Minibinder design against a BetI-type transcriptional repressor C-terminal domain-containing protein

The target is a BetI-type transcriptional repressor C-terminal domain-containing protein from Actinomycetes, or possibly one domain of it.

Target sequence: MAAALDTISGETVRDAAGHTVAVDELLRCVVQAWSEVLRNDEVRGPAAEGFEKVRASIADALRRGRAAGAVPAAVDPDRGARVVMGLLHGFLLQRVAFGLTDTTGFADDLRAGLIL

Starting binder: DEEELKELVEESEEDLEEFDAEADEEEDDDDEDDEDLADFVEFLLEHKNPAAVEFILTMGRQILKKGIIKNPRHRRIFRRFFRILVRKLKEQ

In silico complex, binder last:
């Protein structure tokens, strides 16, 4: 399940072992870019297109995981992909805003959240 | 998809050349930042997710072009990250 999810939120995977100051400052820039998406129509269009492509990529990963038995059959890959992105973005905000960097159990908890 | 990625890489390189000609008022090449950023870029590319890379390139170009980042150190870090990313994508 995790390889494609890890790619999209690489900071989450690296946090337990190899957190770096430069990467943290980079993540702060990413969060600030969301502010521009909210207030600038020229940025919003490309952002929406990129977001949808990433969502579709995650949905494909969830389909493969379901076929392999690693993702429960009850998970709708198309809707689940958005839940995954929401949880990853939420973790990013907690890390950047409040220094909450602990990733213990995150992958398992994220997976459990898909079936609630 | 693969051709879209190559086009984005070429466009990003052109943007970087234009940006470099205009900037560099307070450039400080900190080797520790470069090593950290290069390791992070290698991690991102190891997973080979073209959609995520396209998103990063698309948004990174906007971040640089629109001057969204006000903090000079953050702006320098992002520019270095983006340059390293584009360079490694061209090497593939």
């Amino acid at each position: 399940m995790a390889a494609a999810l890890d790619t999209i939120s690489g900071e989450t995977v690296r946090d337990a072992a190899g957190h770096t100051v430069a990467v943290d400052e980079l993540l702060r820039c990413v969060v600030q870019a969301w502010s521009e998406v909210l207030r600038n129509d020229e940025v919003r269009g490309p952002a929406a297109e990129g977001f949808e492509k990433v969502r579709a990529s995650i949905a494909d990963a969830l389909r493969r995981g379901r076929a392999a038995g690693a993702v429960p059959a009850a998970v709708d890959p198309d809707r689940g992909a958005r839940v995954v992105m929401g949880l990853l973005h939420g973790f990013l905000l907690q890390r950047v805003a409040f220094g909450l960097t602990d990733t213990t159990g995150f992958a398992d908890d994220l997976r459990a959240g898909l079936i609630l | 998809d693969e051709e879209e990625l190559k086009e984005l890489v070429e466009e990003s390189e052109e943007d970087l050349e234009e940006f470099d000609a205009e900037a560099d008022e307070e450039e400080d090449d900190d080797d520790e930042d470069d090593e950290d950023l290069a390791d992070f870029v290698e991690f991102l590319l190891e997973h080979k997710n073209p959609a995520a890379v396209e998103f990063i390139l698309t948004m990174g170009r906007q971040i640089l072009k629109k001057g969204i980042i006000k903090n000079p150190r953050h702006r320098r870090i992002f520019r270095r990250f983006f340059r390293i990313l584009v360079r490694k994508l061209k090497e593939q």

Structures and outcomes are all computed, with each effect judged by a prediction model's interface score and nothing measured in the lab.

Trial 1. Glu4Thr and Ala51Arg together are inferior by the score to the starting binder, which remains the reference. In the reference, binder Glu4 forms a salt bridge with target Lys53, and Ala51 in helix 3 sits against target Lys53 and Val54. The mutant cannot be placed on the target with confidence, so its contacts are unknown. Removing a negative charge near the lysine while adding a long, positive side chain may be unfavorable, but the two effects cannot be separated.

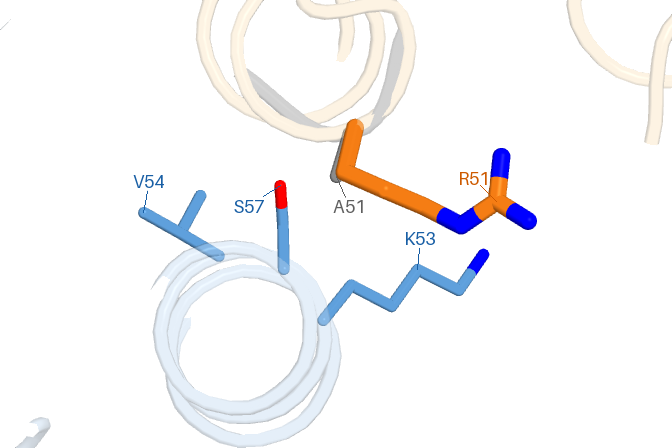
Ala51Arg beside target Lys53, Val54 and Ser57, with the old side chain in gray, the new one in orange and target residues in blue. Each close-up shows one of several predicted models, with close polar atoms joined by dashes; the text counts only contacts that most of the models share.

Trial 2. Asp33Met with Ile77Asn leaves the score about level, and neither is kept. Both original side chains, from binder helices 2 and 4, rest on target Ala22. Met33 only grazes that alanine, while Asn77 replaces a nonpolar contact with a hydrogen bond to its backbone. Binder Leu37 also loses Ala22, and Phe55 gains target Phe51. These gains and losses may roughly cancel.

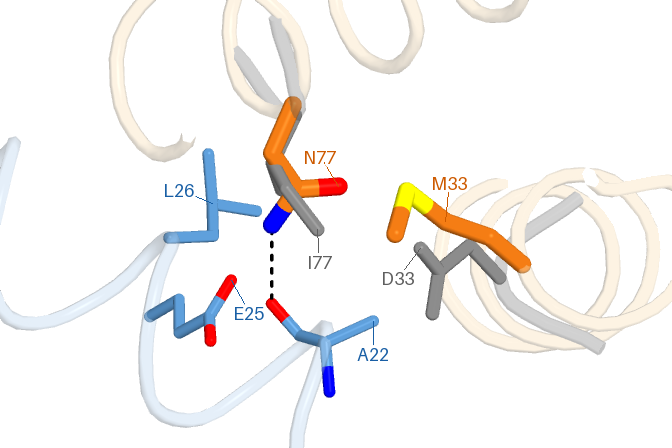
Ile77Asn and Asp33Met with target Ala22, Glu25 and Leu26.

Trial 3. With His47Arg and Phe78Tyr, the score is essentially unchanged, so the reference stays. His47, in binder helix 2, only brushes target Ala3, Asp6 and Thr7, and arginine finds no lasting partner there. In helix 4, Tyr78 lies against target Leu26 and Cys29 just as the phenylalanine does. The ring seems to do the same job with or without a hydroxyl.

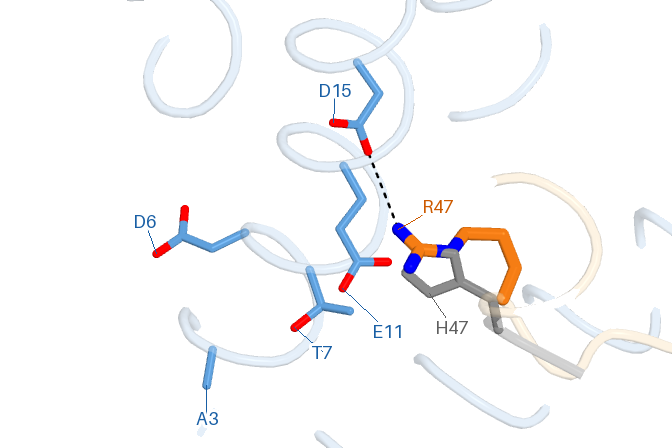
His47Arg with target Ala3, Asp6, Thr7, Glu11 and Asp15.

Trial 4. Phe40Met and Phe81Ile give a design that is far inferior by the score and is dropped. Binder Phe40 in helix 2 covers target Val23 and Leu26, and Phe81 in helix 4 meets the same leucine. With both rings gone, the model finds no reliable binding arrangement. The replacements are still hydrophobic, which suggests that this patch needs the size or shape of at least one of the rings.

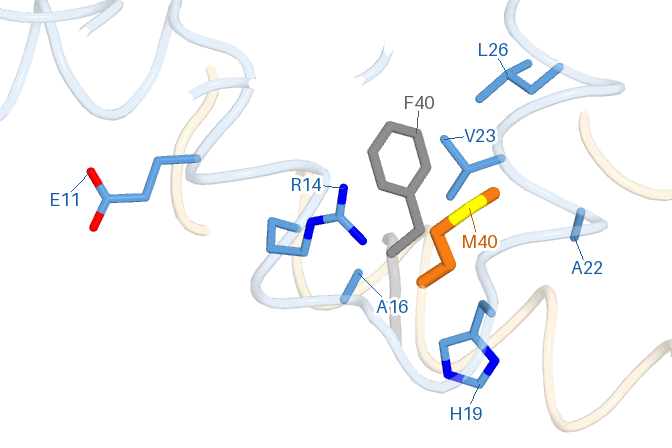
Phe40Met with nearby target residues, including Ala22, Val23 and Leu26.

Trial 5. Phe55His with His74Glu is far superior by the score and becomes the reference. In binder helix 3, His55 keeps the phenylalanine's contacts with target Ala47, Gly50 and Val54. The visible change is in helix 4, where His74 lies against target Glu25, Arg28 and Cys29. Its replacement, Glu74, forms a salt bridge with Arg28 and a hydrogen bond with target Gln32, and binder Ile69 now reaches Gln32 too. Pairing a carboxylate with the arginine is a plausible source of the gain, although a contribution from His55 cannot be excluded.

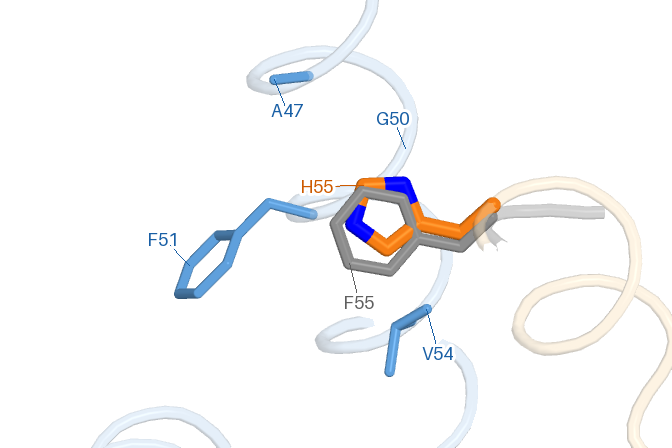
Phe55His with target Ala47, Gly50, Phe51 and Val54.

Trial 6. Asp36Gln and Phe78Leu make the design superior by the score, and both are carried forward. Asp36, in binder helix 2, scarcely reaches target Thr20 and Val23. Gln36 hydrogen bonds to the backbone of target His19, Val21 and Ala22 and nestles against His19, Thr20 and Ala22. Glutamine is longer and its amide can donate hydrogen bonds, which probably suits this stretch of backbone. The smaller Leu78 keeps target Cys29 but gives up Leu26. Elsewhere, binder His47 settles on target Asp6 and Glu74 on Arg28. The contacts point toward Gln36, but the trial does not isolate it.

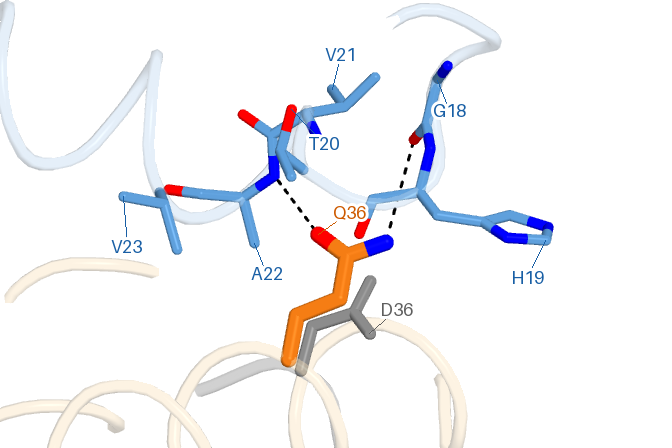
Asp36Gln with the target stretch from Gly18 to Val23.

Trial 7. The score barely responds to Glu4Tyr and Asn49Gln, and they are not retained. Tyr4 loses the salt bridge to target Lys53 and makes no lasting contact in its place. Gln49, in the loop before binder helix 3, preserves the asparagine's hydrogen bond to target Ser57. Binder Phe43 and His47 both leave target Asp6, and Phe43 picks up Arg14. The Glu4 salt bridge appears dispensable here, which casts more suspicion on Arg51 in trial 1.

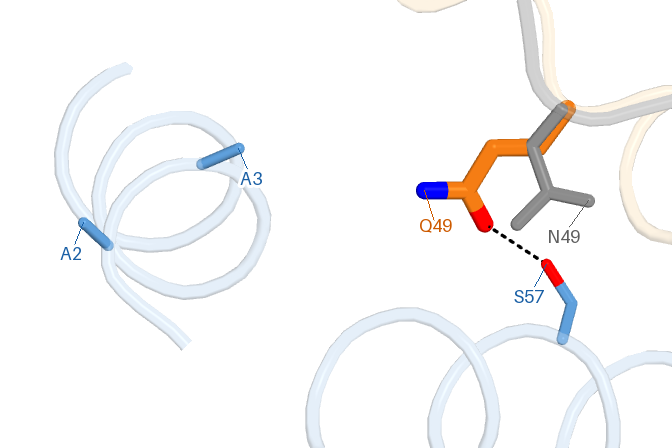
Asn49Gln with target Ala2, Ala3 and Ser57.

Trial 8. Combining Gln36Leu with His55Asp yields a design far inferior by the score, and the reference holds. No dependable model of the complex emerges. The side chain of binder Leu36 cannot make the hydrogen bonds that Gln36 offers to the target backbone. Asp55 would put a charge against target Ala47, Gly50 and Val54, a nonpolar surface that accepts both the phenylalanine and histidine rings. Either change could account for the loss.

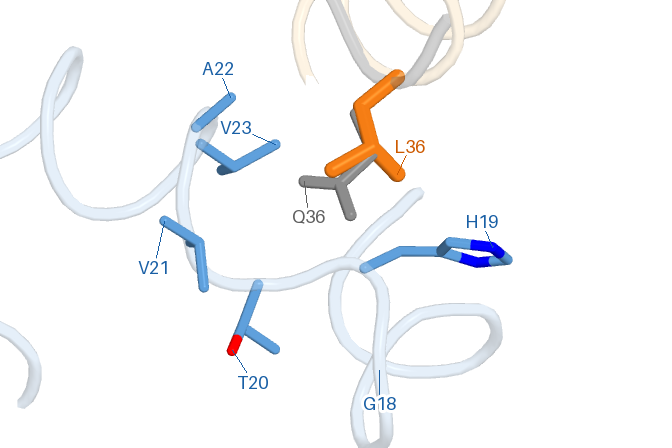
Gln36Leu with target residues Gly18 through Val23.

Trial 9. Glu4Asp plus Ile69Thr is inferior by the score and is set aside. The shorter Asp4 hardly reaches target Lys53. In the loop between binder helices 3 and 4, Ile69 touches target Cys29 and Gln32, whereas Thr69 keeps only Cys29. Binder Leu78 gains target Leu26, while Phe43 and His47 lose Asp6. Since trial 7 tolerates the loss of both the Glu4 bridge and the Asp6 contacts, the smaller, more polar residue at 69 is the likelier cause.

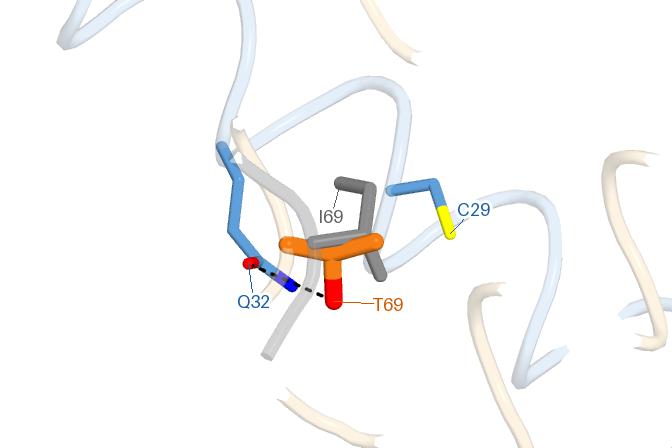
Ile69Thr with target Cys29 and Gln32.

Trial 10. Asp1Ser and Phe43Lys produce a design that is superior by the score and takes over as the reference. Neither residue at binder position 1 has a stable contact with the target. In helix 2, Phe43 rests on target Asp6 and Thr7, while Lys43 lies against Asp15 instead. A positive side chain may suit this acidic part of the target better than a ring, although no salt bridge is modelled. The gain comes even though binder Gln36 loses its hydrogen bond to target Val21 and His47 loses Asp6. An indirect effect of Ser1 remains possible.

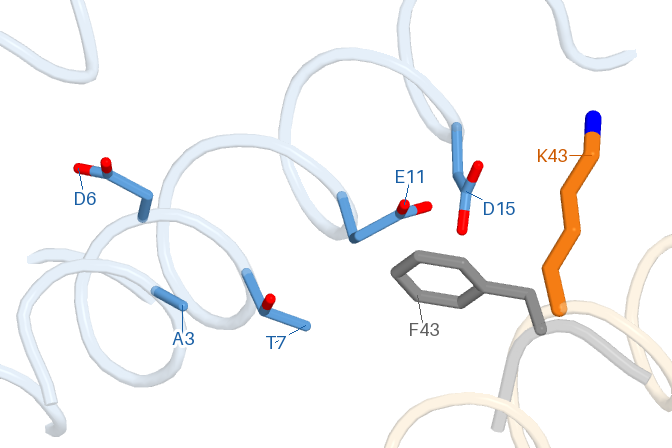
Phe43Lys with target Ala3, Asp6, Thr7, Glu11 and Asp15.

Trial 11. Glu54Asp with Thr58Met, both in binder helix 3, is inferior by the score, so neither is adopted. Glu54 forms a salt bridge with target Lys53, which the shorter aspartate does not maintain. Met58 makes fuller contact with target Pro46 than threonine does. Binder Lys66 comes off target Val43, and Gln36 regains its bond to the Val21 backbone. The lost bridge may contribute, or the bulkier methionine may disturb how the helix sits, but the contacts do not settle the matter.

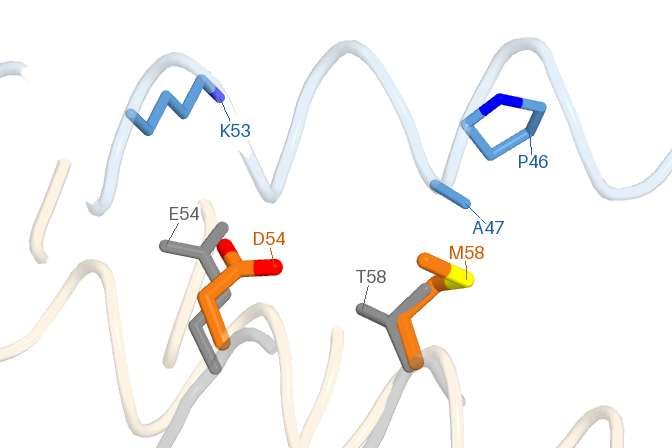
Thr58Met and Glu54Asp with target Pro46, Ala47 and Lys53.

Trial 12. Ala51Pro and Gln62Val are on a par with the reference by the score and are not kept. Pro51 stays against target Lys53 but exchanges Val54 for Ser57. Proline is often tolerated near the start of a helix, which is where this one sits. Val62 meets target Val43 and Pro46, where glutamine only skims Val43. Binder Met59 gains target Pro46, Gln36 regains Val21, Lys66 shifts from Val43 toward Glu42, and Leu78 loses Cys29. The added nonpolar contact brings no net benefit.

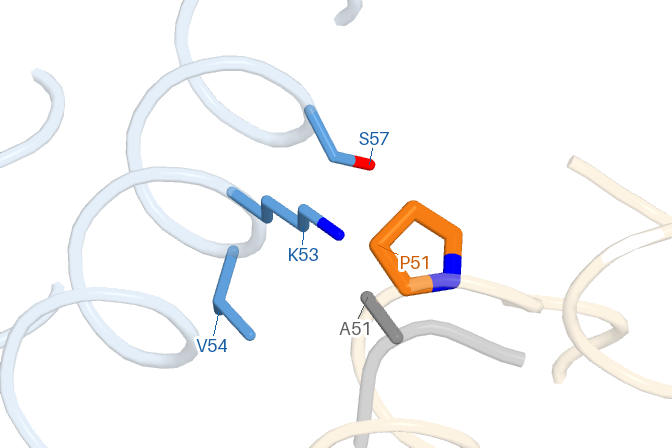
Ala51Pro with target Lys53, Val54 and Ser57.

Trial 13. Pairing Glu13Ala with Ala51Pro makes no clear difference to the score, and the reference stands. Position 13 in binder helix 1 has no persistent target contact as either residue. Pro51 again touches target Lys53 and Ser57 in place of Lys53 and Val54. With its partner mutation off the interface, this is better evidence that the proline itself is roughly neutral.

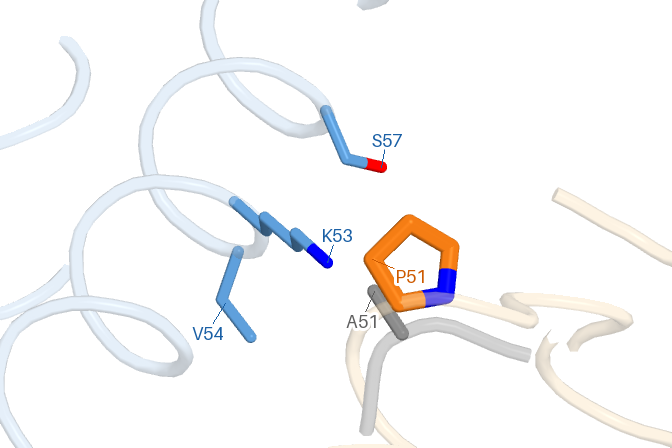
Ala51Pro beside target Lys53, Val54 and Ser57.

Trial 14. Asp39Ala together with Ala51Pro also scores about the same, and both are left behind. Position 39 in binder helix 2 does not engage the target before or after, and Pro51 repeats its contacts with target Lys53 and Ser57. This time binder Glu54 loses its salt bridge to Lys53 at no evident cost. Loss of that bridge alone is therefore a weak explanation for trial 11.

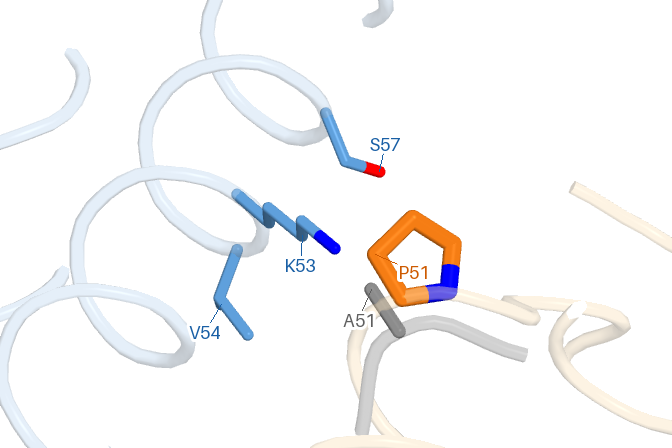
Ala51Pro and the neighboring target residues Lys53, Val54 and Ser57.

Trial 15. The design with Phe40Asp and Glu54Ile is far inferior by the score and is discarded. Where binder Phe40 covers target Val23 and Leu26, Asp40 makes only glancing contact with them and with His19. Ile54 loses the bridge to target Lys53 and finds no other partner. Binder Asp33 and the Gln36 hydrogen bond both let go of target Ala22, and Lys66 loses its salt bridge to Glu42. New contacts from binder Leu37 to target Leu26 and from Glu74 to Glu25 do not compensate. Given trial 14, the main cause is probably the small, charged residue on the hydrophobic patch.

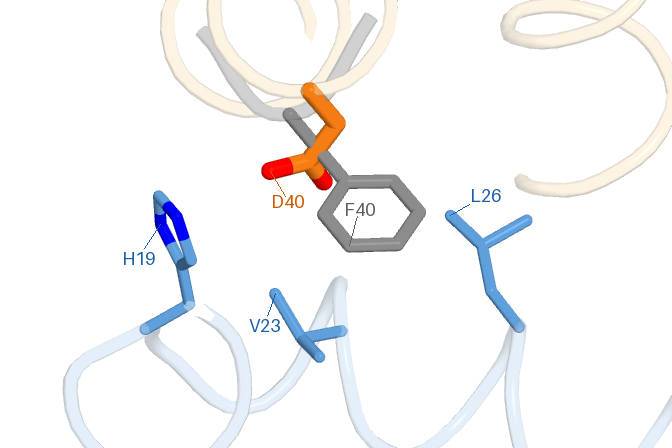
Phe40Asp with target His19, Val23 and Leu26.

Trial 16. Val53Ile and Leu64Gln leave the score much as it is, and the reference is unchanged. Both positions are in binder helix 3, and neither holds a contact with the target before or after mutation. Binder Gln36 recovers its bond to the backbone of target Val21, and Glu74 touches Cys29, but these shifts have no apparent effect.

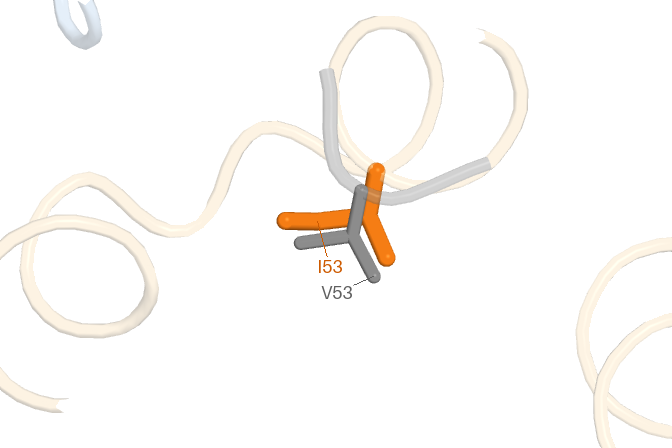
Val53Ile, with no target residue close enough to be drawn.

Trial 17. Phe40Leu with Phe81Ile is inferior by the score and is not carried forward. Binder Leu40 leaves target Val23 and Leu26 for Asp15, while Ile81 keeps the phenylalanine's contact with Leu26. Binder Gln36 loses both its hydrogen bond and its packing with target Ala22, and Glu74 loses the Arg28 salt bridge while gaining contact with Glu25. As in trials 4 and 15, replacing Phe40 goes with a poorer result. Its ring may help hold neighboring contacts in place, though it is never mutated alone.

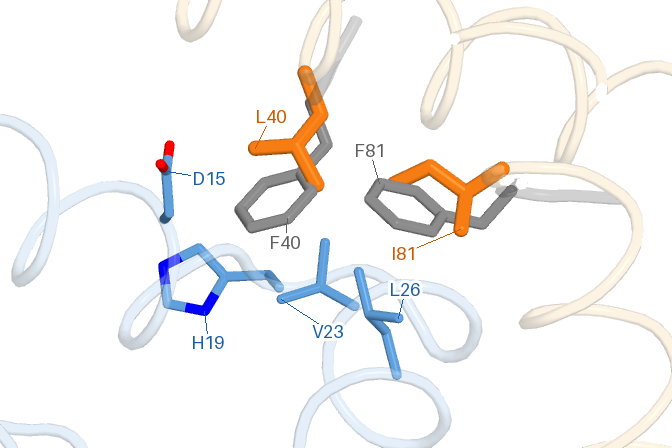
Phe40Leu and Phe81Ile with target Asp15, His19, Val23 and Leu26.

The best design is the reference from trial 10, which carries Asp1Ser, Asp36Gln, Phe43Lys, Phe55His, His74Glu and Phe78Leu. It is far superior to the start by the score, and its interface is predicted with confidence.

Final binder: SEEELKELVEESEEDLEEFDAEADEEEDDDDEDDEQLADFVEKLLEHKNPAAVEHILTMGRQILKKGIIKNPRERRILRRFFRILVRKLKEQ

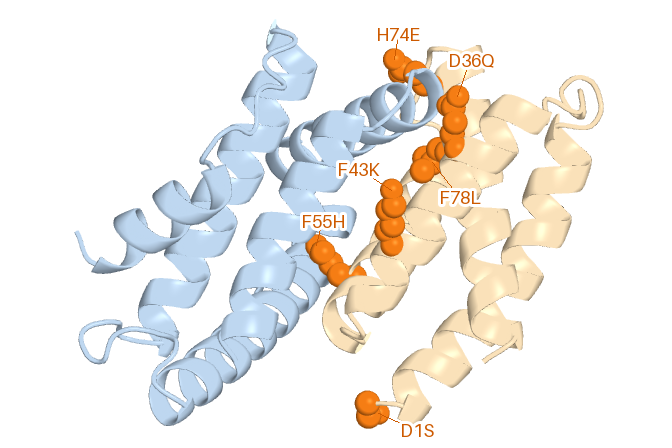
The whole final complex, with the target in pale blue, the binder in pale orange and the side chains that differ from the start as orange spheres.

The predictions favor a binder that covers the hydrophobic patch at target Ala22, Val23, Leu26 and Cys29. That means phenylalanine at binder position 40, supported by nonpolar side chains at 37, 78 and 81 and isoleucine at 69. A second nonpolar surface, at target Ala47, Gly50 and Val54, takes a ring such as histidine at binder 55, with a compact alanine or proline nearby at 51.

Around these patches, the favored designs match polar groups to specific partners. Binder Glu74 pairs with target Arg28 and Gln32, Gln36 hydrogen bonds to target Thr20 and the Ala22 backbone, and Lys43 sits by target Asp15. Salt bridges from binder Lys66 to target Glu42 and from Arg73 to Glu25 are present but not directly tested, and each of the two to target Lys53 can be lost without a clear penalty.

The predictions argue most consistently against replacing binder Phe40. They also disfavor designs with Arg51, Asp55, Leu36, Thr69 or the Asp54 and Met58 pair, with the caution that every one of these mutations is seen only alongside another.